The target is a toxin of the RelE/ParE family, from a type II toxin-antitoxin system in the Chryseobacterium group. Its binding site is a mostly helical surface that mixes hydrophobic patches with charged and polar side chains.

Target sequence: MFRVIWSHQAESDYLDTLQYWIRHNKSIKYSSKLMAEVEKKEKLIAENPNIGSPSEIDDVKYVLIDKNFSMYYRVNKEVIEILAFWDNRRDPENLNI

The binder is an antibody Fv, numbered sequentially along each chain rather than by an antibody convention.

Starting design: VH: EVQLVESGGGLVQPGGSLRLSCAASGFTLKGAKMSWVRQAPGKGLEWVATINGNNGNTYYLDSVKGRFTISRDSSKNTLYLQMNSLRAEDTAVYYCAPIVSFSYKYWGQGTLVTVSS VL: DIQMTQSPSSLSASVGDRVTITCKASQNVYVFLAWYQQKPGKAPKTLIYLVSRLHTGVPSRFSGSGSGTDFTLTISSLQPEDFATYFCLQFNTYPYTFGQGTKVEIK

A model of the two together, with the target as the first chain:
């Protein structure tokens, strides 16, 4: 099974997203759902590294977390690196991996 | 191995200025969320400031807002804290710490700032 | 601002004892609660993040529990190396705030 690691950029955006929605909604409900989906997708990718959709960047794939967010990743030997936790509403040209 | 080395502390008079540095090795500051946390002698921990490495947004403890500036230089892999208009209550050991895995996973050894007449 | 209040301020216990430290938030911090250990003259060290998740390399005798405003750090069988001061931290909202600390002394 592949080991999953997160870039600092991806972790920072993920944490900011969780905190934002808790504050905005005054409820953990959505952020808890988001965390559960992220964990599910991490496991899925670790078990099936090639399952993601191709991105515009060579050797980078992505999976949807939900309608609002995606997780971009690269497979390197036996390690999966999460390169971005991405808000799907943002301009794709701003994706800086 | 991750190392964070704070420097730039010292003795300064009230109203003075200091610039703290935190040099990172084994850890890349680019994209990271970095904080300064301080601890007055014999006292508890107090968050001071955070910079978001992705968007550059900064956040400050109210008592230091307008006096302290957090910044970074990614080419030198170094975090900074510019401290102006220093007061006696700013006396503390200052630590730099990144947020990694939803915690302050790595800490430097700290640098002592003493503000005294 | 969210105030974090720890109890007790200090305690003394024997090797092998079960030690419980509590942290109470003045407002809901949801899951954004971490626990740190600090030994004299040293920087803090992460034990637990997201209320109950053990940081890599932390012994399994440490555990965290709680939700919302009431949180607990438990050491199931105190060891000599657990002599330290323990802090909780909320990072749900700025300013991030620490508890005042709990000093654990080994008898």
């Amino acid at each position: 099974m592949f080991r999953v690691i997160w870039s600092h950029q991806a972790e920072s955006d993920y944490l900011d997203t969780l905190q934002y929605w808790i504050r905005h909604n005054k409820s953990i409900k959505y952020s808890s759902k988001l965390m559960a989906e992220v964990e599910k997708k991490e496991k899925l990718i670790a078990e099936n590294p090639n399952i993601g959709s191709p991105s515009e960047i060579d050797d980078v794939k992505y999976v949807l977390i939900d309608k609002n967010f995606s997780m971009y990743y690269r497979v390197n030997k036996e390690v999966i690196e999460i390169l971005a936790f991405w808000d799907n509403r943002r301009d794709p040209e701003n994706l800086n991996i | 191995e991750v190392q964070l080395v704070e420097s730039g502390g010292g003795l300064v008079q009230p109203g003075g200025s200091l610039r703290l540095s935190c040099a990172a090795s084994g850890f890349t500051l680019k994209g990271a969320k970095m904080s300064w946390v301080r601890q007055a002698p014999g006292k508890g921990l107090e968050w001071v400031a955070t910079i978001n490495g992705n968007n550059g947004n900064t956040y400050y403890l109210d008592s230091v807002k307008g006096r302290f500036t957090i910044s970074r230089d990614s080419s030198k892999n170094t975090l900074y804290l510019q401290m102006n208009s220093l007061r006696a209550e700013d006396t503390a050991v200052y630590y730099c710490a990144p947020i990694v895995s939803f915690s302050y996973k790595y800490w430097g050894q700290g640098t002592l700032v003493t503000v005294s007449s | 601002d969210i105030q974090m209040t720890q109890s007790p301020s200090s305690l003394s216990a024997s090797v092998g004892d079960r030690v419980t430290i509590t942290c109470k938030a003045s407002q809901n911090v949801y899951v954004f609660l971490a626990w740190y250990q600090q030994k004299p003259g040293k920087a803090p060290k992460t034990l637990i993040y997201l209320v109950s998740r053990l940081h890599t390399g932390v012994p399994s005798r440490f555990s965290g529990s709680g939700s919302g405003t009431d949180f607990t750090l438990t050491i199931s069988s105190l060891q000599p190396e657990d002599f330290a001061t323990y802090f909780c931290l909320q990072f749900n909202t700025y300013p991030y705030t620490f508890g005042q600390g709990t000093k654990v002394e080994i008898k």

At the start, heavy-chain loops meet the target from His8 to Leu18, while light-chain loops cover Leu15 to Ile28 and reach Glu39. This design is the current lead until a trial improves on it. Every structure and effect described here comes from computer prediction, not from experiment.

## Trial 1

If heavy-chain Lys30 to Glu and Phe102 to Met are made together, predicted binding is much poorer. In the current lead, Lys30 only grazes target His8, while Phe102, in CDR-H3, rests against target Tyr14, Leu15 and Leu18. Losing that ring may weaken a hydrophobic anchor, but the variant cannot be placed reliably enough to check.

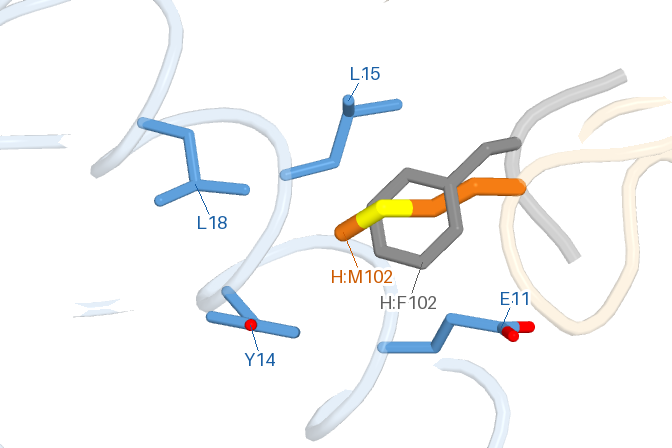
Heavy-chain Phe102 to Met beside target Glu11, Tyr14, Leu15 and Leu18, with the old side chain gray, the new one orange and the target's residues blue. In every panel, a dashed line is a polar contact in that particular model; the discussion ignores those that don't recur across predictions.

## Trial 2

According to the prediction, heavy-chain Phe102 to Met with light-chain Tyr30 to Asp makes the binder far worse at holding the target. Tyr30, in CDR-L1, lies against target Ile22 and Ile28, so the pair removes aromatic rings from two hydrophobic patches. No dependable pose emerges, and neither replacement can be blamed alone.

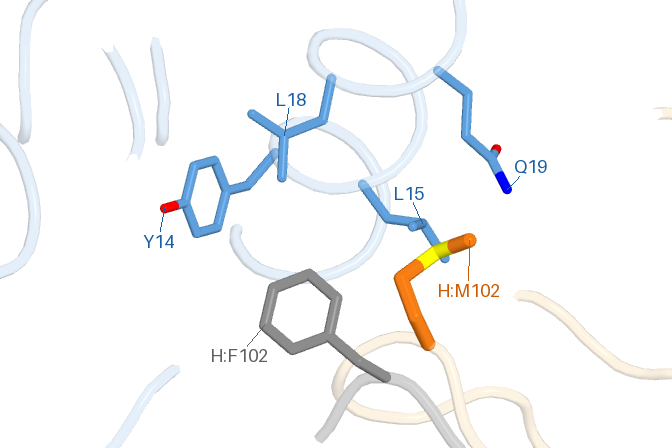
Heavy-chain Phe102 to Met, laid onto the earlier pose, with target Tyr14, Leu15, Leu18 and Gln19.

## Trial 3

In the presence of heavy-chain Lys30 to Glu and Ser103 to Asn, modelled binding appears diminished. Lys30 is peripheral, and Ser103 has no lasting contact with the target. The variant's placement is uncertain, and the old contacts do not explain the loss.

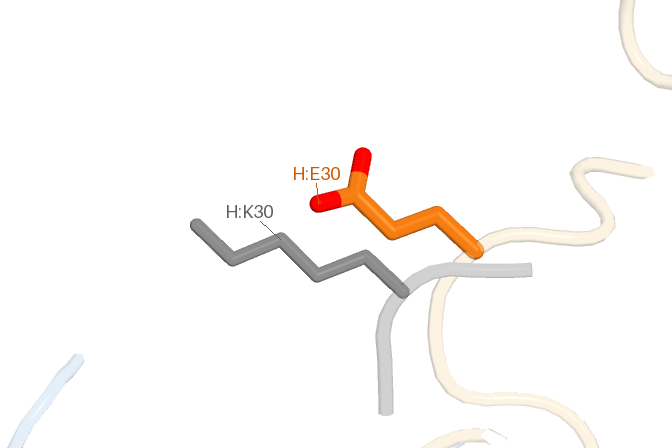
Heavy-chain Lys30 to Glu, with no target residue close enough to draw.

## Trial 4

With heavy-chain Ile99 to Thr and Ser103 to Asn, both in CDR-H3, binding is predicted to be much better. This variant becomes the current lead.

Ile99 only brushed target Glu11 and Leu15, and Thr99 makes no steady contact. Asn103, however, settles against Ile5 and Trp6 on a target strand and hydrogen-bonds to the Trp6 backbone. Its amide reaches farther than a serine hydroxyl, which may suit an exposed strand edge.

The pose also shifts. Heavy-chain Phe102 gains contact with target Trp6 and a backbone hydrogen bond to Glu11, and heavy-chain Asn54 bonds to target Ser12. Heavy-chain Gly31 loses its bond to Ser12, while Lys33 and Asn52 let go of target Asp16. Since Asn103 was also in trial 3, it is not sufficient in every setting; Thr99 may help the loop adopt this fit.

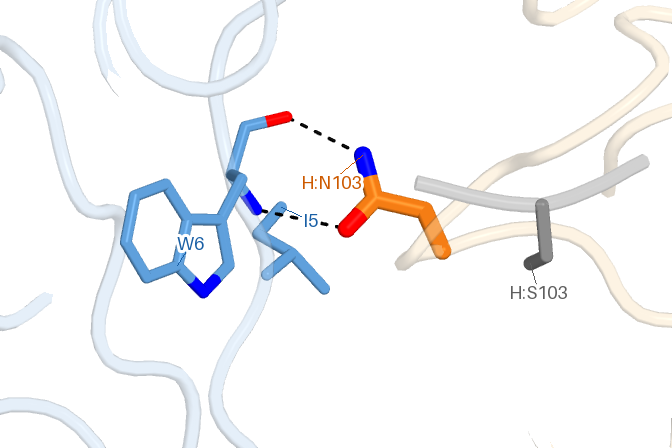
Heavy-chain Ser103 to Asn, with the old binder laid onto the new pose, beside target Ile5 and Trp6.

## Trial 5

The prediction is that heavy-chain Phe27 to Tyr with light-chain Leu50 to Val leaves the binder much worse at holding the target. Phe27 sits against target His8, and Leu50, in CDR-L2, against target Leu15 and Leu18. Valine may be too short, or tyrosine's hydroxyl awkward to accommodate. Without a trustworthy pose, both remain guesses.

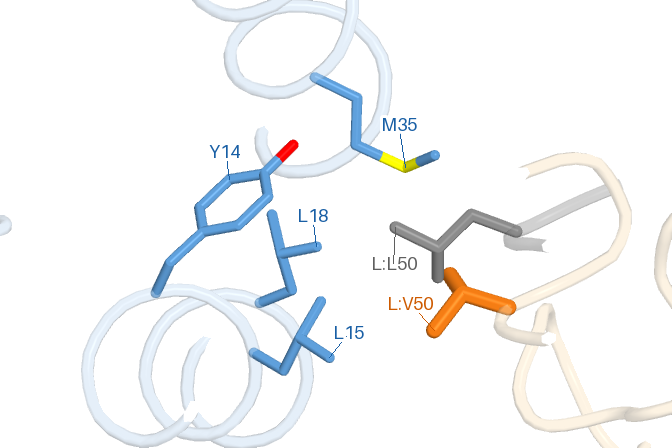
Light-chain Leu50 to Val near target Tyr14, Leu15, Leu18 and Met35.

## Trial 6

With heavy-chain Lys30 to Asn and light-chain Tyr30 to Asp present, predicted binding appears enhanced, and both are carried into the current lead. Asn30 skims target His8 as lysine did. Asp30 keeps the contact with target Ile22 but not Ile28, so the contacts offer no clear reason for the gain. Evidently the light-chain tyrosine is dispensable in this setting.

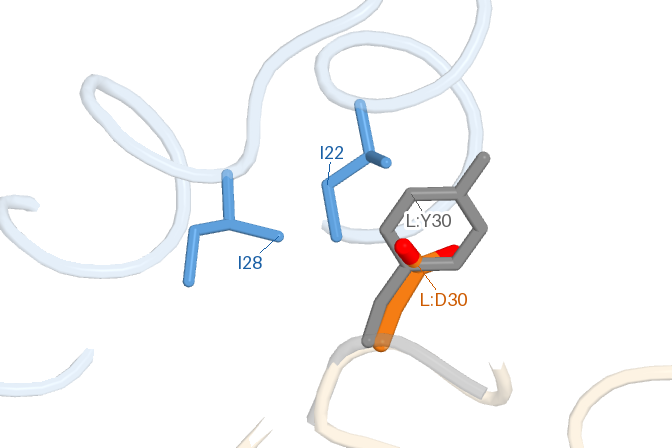
Light-chain Tyr30 to Asp beside target Ile22 and Ile28.

## Trial 7

If heavy-chain Val100 to Gly and light-chain His55 to Gln are made, predicted binding is comparable, and the current lead stays. Gly100 lightly touches target Glu11, as valine did, and also Leu15. Neither residue at light-chain 55 holds a contact. Heavy-chain Ser101 gains a hydrogen bond to Glu11, perhaps offsetting the contacts that heavy-chain Phe27 and Asn103 lose with target His8 and Ile5.

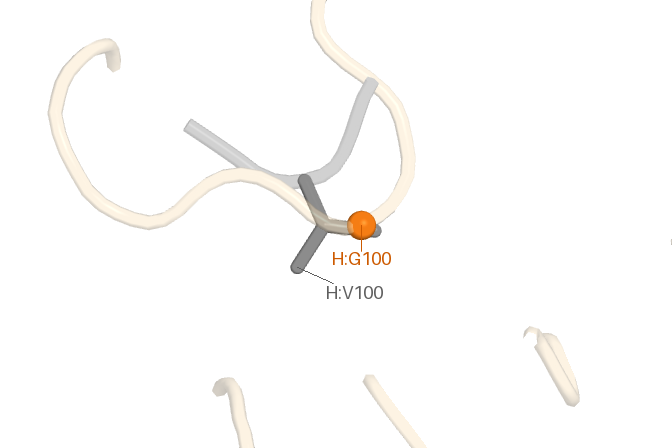
Heavy-chain Val100 to Gly, with no target residue near enough to show.

## Trial 8

According to the prediction, light-chain Leu50 to Pro with Arg53 to Phe greatly weakens the binder's hold. Pro50 touches target Met35 in place of Leu15 and Leu18. Phe53 lies against target Glu39 and Glu42 but cannot form arginine's salt bridges with them. A new hydrogen bond from light-chain Tyr49 to target Glu11 apparently cannot make up for losing both the leucine contacts and the charge pairing.

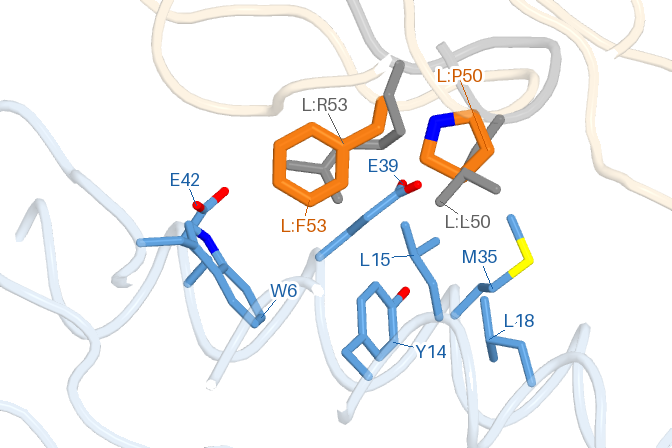
Light-chain Arg53 to Phe and Leu50 to Pro with target Trp6, Tyr14, Leu15, Leu18, Met35, Glu39 and Glu42.

## Trial 9

In the presence of light-chain Asp30 to Asn and Leu50 to Gly, modelled binding appears sharply diminished. The variant has no reliable placement. Asparagine keeps the size of the aspartate beside target Ile22 but drops its charge, whereas glycine removes the whole side chain that covered target Leu15 and Leu18. Glycine is the likelier cause, though it is not tested alone.

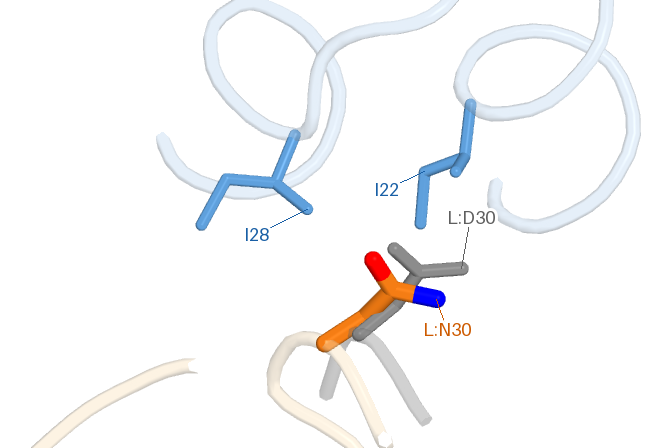
Light-chain Asp30 to Asn near target Ile22 and Ile28.

## Trial 10

If heavy-chain Phe102 to Asp and light-chain Phe32 to Leu are made, binding is expected to be far poorer. Leu32 still meets target Leu18, Gln19 and Ile22. Asp102 keeps the backbone hydrogen bond to target Glu11 but no longer nestles against Trp6, Glu11, Tyr14 and Leu15. A short, negative side chain probably suits this largely hydrophobic spot badly, especially beside a glutamate. The pose shifts, and heavy-chain Lys33 and Asn52 regain target Asp16, with Lys33 also bonding to Gln19, yet these polar links do not rescue the design.

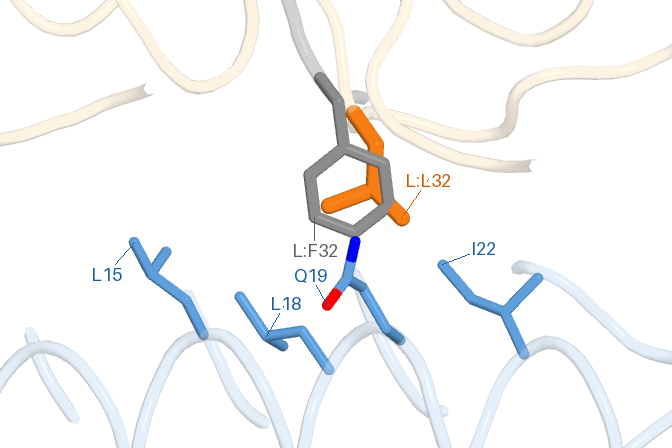
Light-chain Phe32 to Leu with target Leu15, Leu18, Gln19 and Ile22.

## Trial 11

Heavy-chain Phe27 to Ile with Ala32 to Lys is predicted to make the binder much worse at holding the target. Both original CDR-H1 residues rest against target His8. Isoleucine removes a flat ring, and lysine may crowd a space that suits alanine, but the pose is too uncertain to confirm either idea.

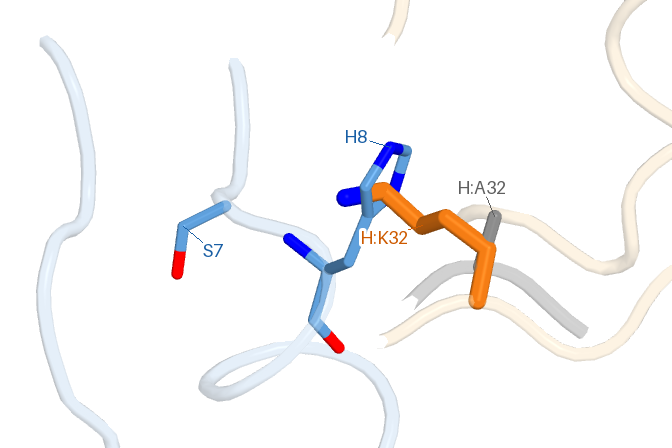
Heavy-chain Ala32 to Lys, laid onto the earlier pose, beside target Ser7 and His8.

## Trial 12

With heavy-chain Asn54 to Tyr and Ser101 to Ala in place, predicted binding appears greatly diminished. Asn54, in CDR-H2, hydrogen-bonds to target Ser12, while Ser101 has only a glancing contact with target Glu11. A bulky tyrosine may be unable to reproduce that close bond, although no convincing pose is available to show it.

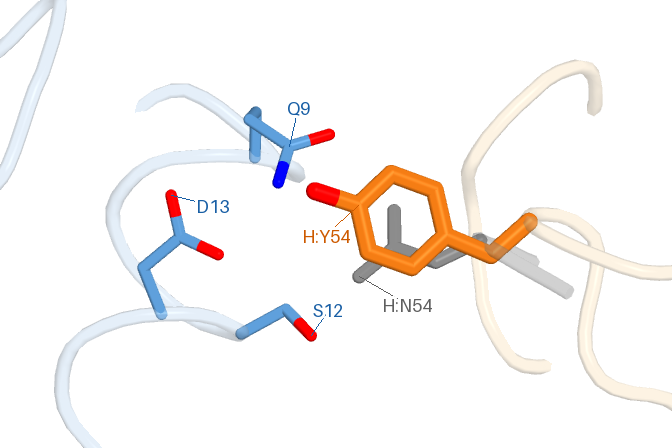
Heavy-chain Asn54 to Tyr, laid onto the earlier pose, with target Gln9, Ser12 and Asp13.

## Trial 13

If heavy-chain Asn54 to Tyr is combined with light-chain Val29 to Ile, predicted binding is much poorer. Val29 has no persistent target contact, and the variant again cannot be placed with confidence. Two large losses sharing Tyr54 suggest that the asparagine facing target Ser12 matters.

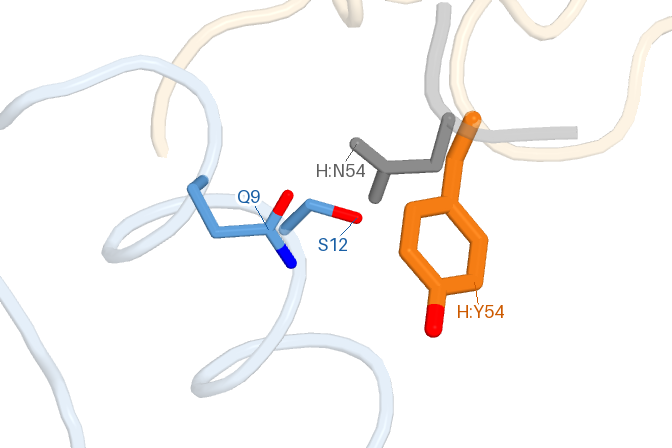
Heavy-chain Asn54 to Tyr, superimposed on the earlier pose, near target Gln9 and Ser12.

## Trial 14

According to the prediction, heavy-chain Asn30 to Glu with Phe102 to Met makes the binder better at holding the target. Both join the current lead. Glu30 still only grazes target His8. Met102 keeps the contacts with target Trp6, Glu11 and Tyr14 and the backbone bond to Glu11, but gives up Leu15, so the contacts alone do not explain the gain.

These same two residues fared very badly in trial 1, on the starting design. Flexible, hydrophobic methionine may fit only once CDR-H3 has shifted toward Trp6. A replacement has to be judged in its surroundings.

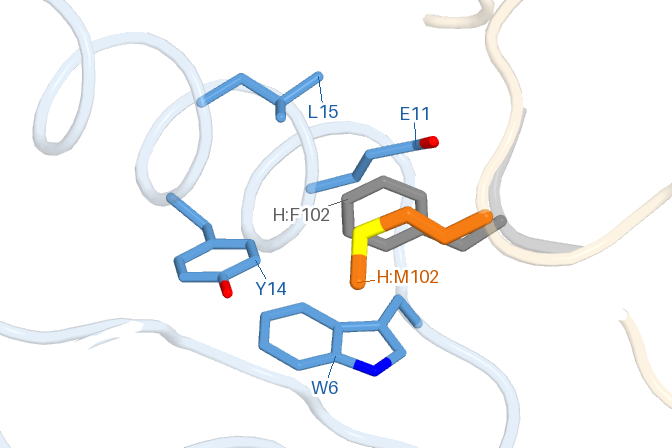
Heavy-chain Phe102 to Met with target Trp6, Glu11, Tyr14 and Leu15.

## Trial 15

In the presence of heavy-chain Ala32 to Thr and light-chain Arg53 to Leu, computed binding appears much diminished. Leu53 still touches target Glu39 but loses the salt bridge to Glu42. Thr32 sits more loosely on target His8 than alanine did, and heavy-chain Phe27 and Thr28 lose their hold on that histidine as Gly31 and Asn54 pick it up. Light-chain Asp30 also slips off target Ile28, which it touches in the current lead. Either replacement could account for the loss.

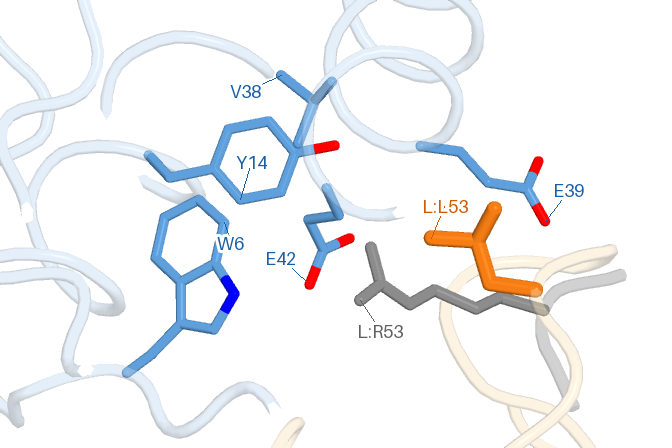
Light-chain Arg53 to Leu with target Trp6, Tyr14, Val38, Glu39 and Glu42.

## Trial 16

If light-chain Val31 to Tyr and Arg53 to Tyr are made, binding is expected to be much poorer. Tyr31 retains valine's contacts with target Ile28 and Met35 and adds a hydrogen bond to Ser32. Tyr53 leaves target Glu39 and trades the Glu42 salt bridge for a hydrogen bond. A neutral hydroxyl seems a poor substitute for positive charge here, though Tyr31 may also contribute.

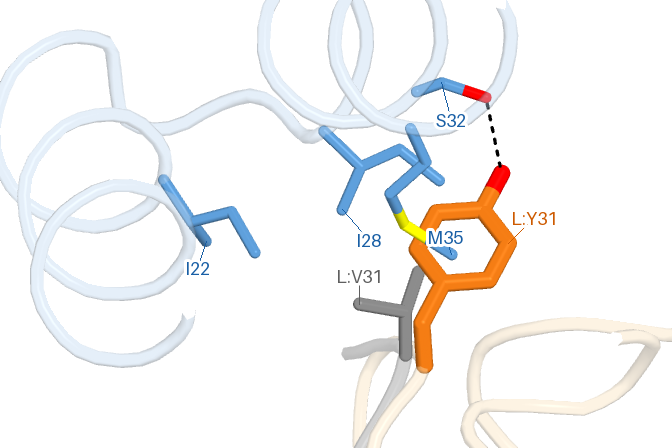
Light-chain Val31 to Tyr with target Ile22, Ile28, Ser32 and Met35.

## The resulting design

The best design overall comes from trial 14. It carries heavy-chain Lys30 to Glu, Ile99 to Thr, Phe102 to Met and Ser103 to Asn, plus light-chain Tyr30 to Asp. Its interface is modelled with confidence, and its predicted binding is far better than the starting design's.

Final design: VH: EVQLVESGGGLVQPGGSLRLSCAASGFTLEGAKMSWVRQAPGKGLEWVATINGNNGNTYYLDSVKGRFTISRDSSKNTLYLQMNSLRAEDTAVYYCAPTVSMNYKYWGQGTLVTVSS VL: DIQMTQSPSSLSASVGDRVTITCKASQNVDVFLAWYQQKPGKAPKTLIYLVSRLHTGVPSRFSGSGSGTDFTLTISSLQPEDFATYFCLQFNTYPYTFGQGTKVEIK

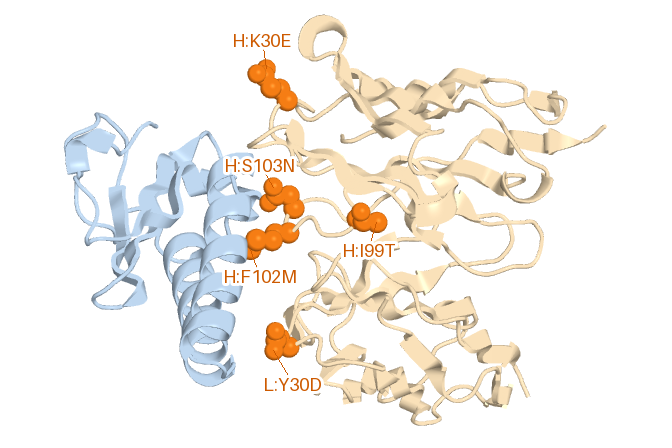
The whole final complex, with the target pale blue, the binder pale orange and side chains that differ from the start as orange spheres.

## What this target wants

The predictions favor a CDR-H3 that reaches the target's strand: asparagine at heavy-chain 103 bonding to the Trp6 backbone, threonine at 99, and a hydrophobic residue at 102 against Trp6, Glu11 and Tyr14. Methionine serves there in the shifted pose. They also favor heavy-chain Phe27 and a small Ala32 around target His8, and a compact, polar heavy-chain Asn54 at target Ser12.

On the light chain, they favor Leu50 against target Leu15 and Leu18, Phe32 over Leu18, Gln19 and Ile22, Val31 at Ile28 and Met35, and a positive Arg53 beside Glu39 and Glu42. Position 30 of either chain can accept an acidic residue, depending on the rest of the design.

The predictions argue against shortening light-chain Leu50, neutralizing light-chain Arg53, enlarging heavy-chain Ala32 or Asn54, and putting aspartate at heavy-chain 102. Because every trial pairs two replacements, these preferences are inferences, firmest where several variants agree.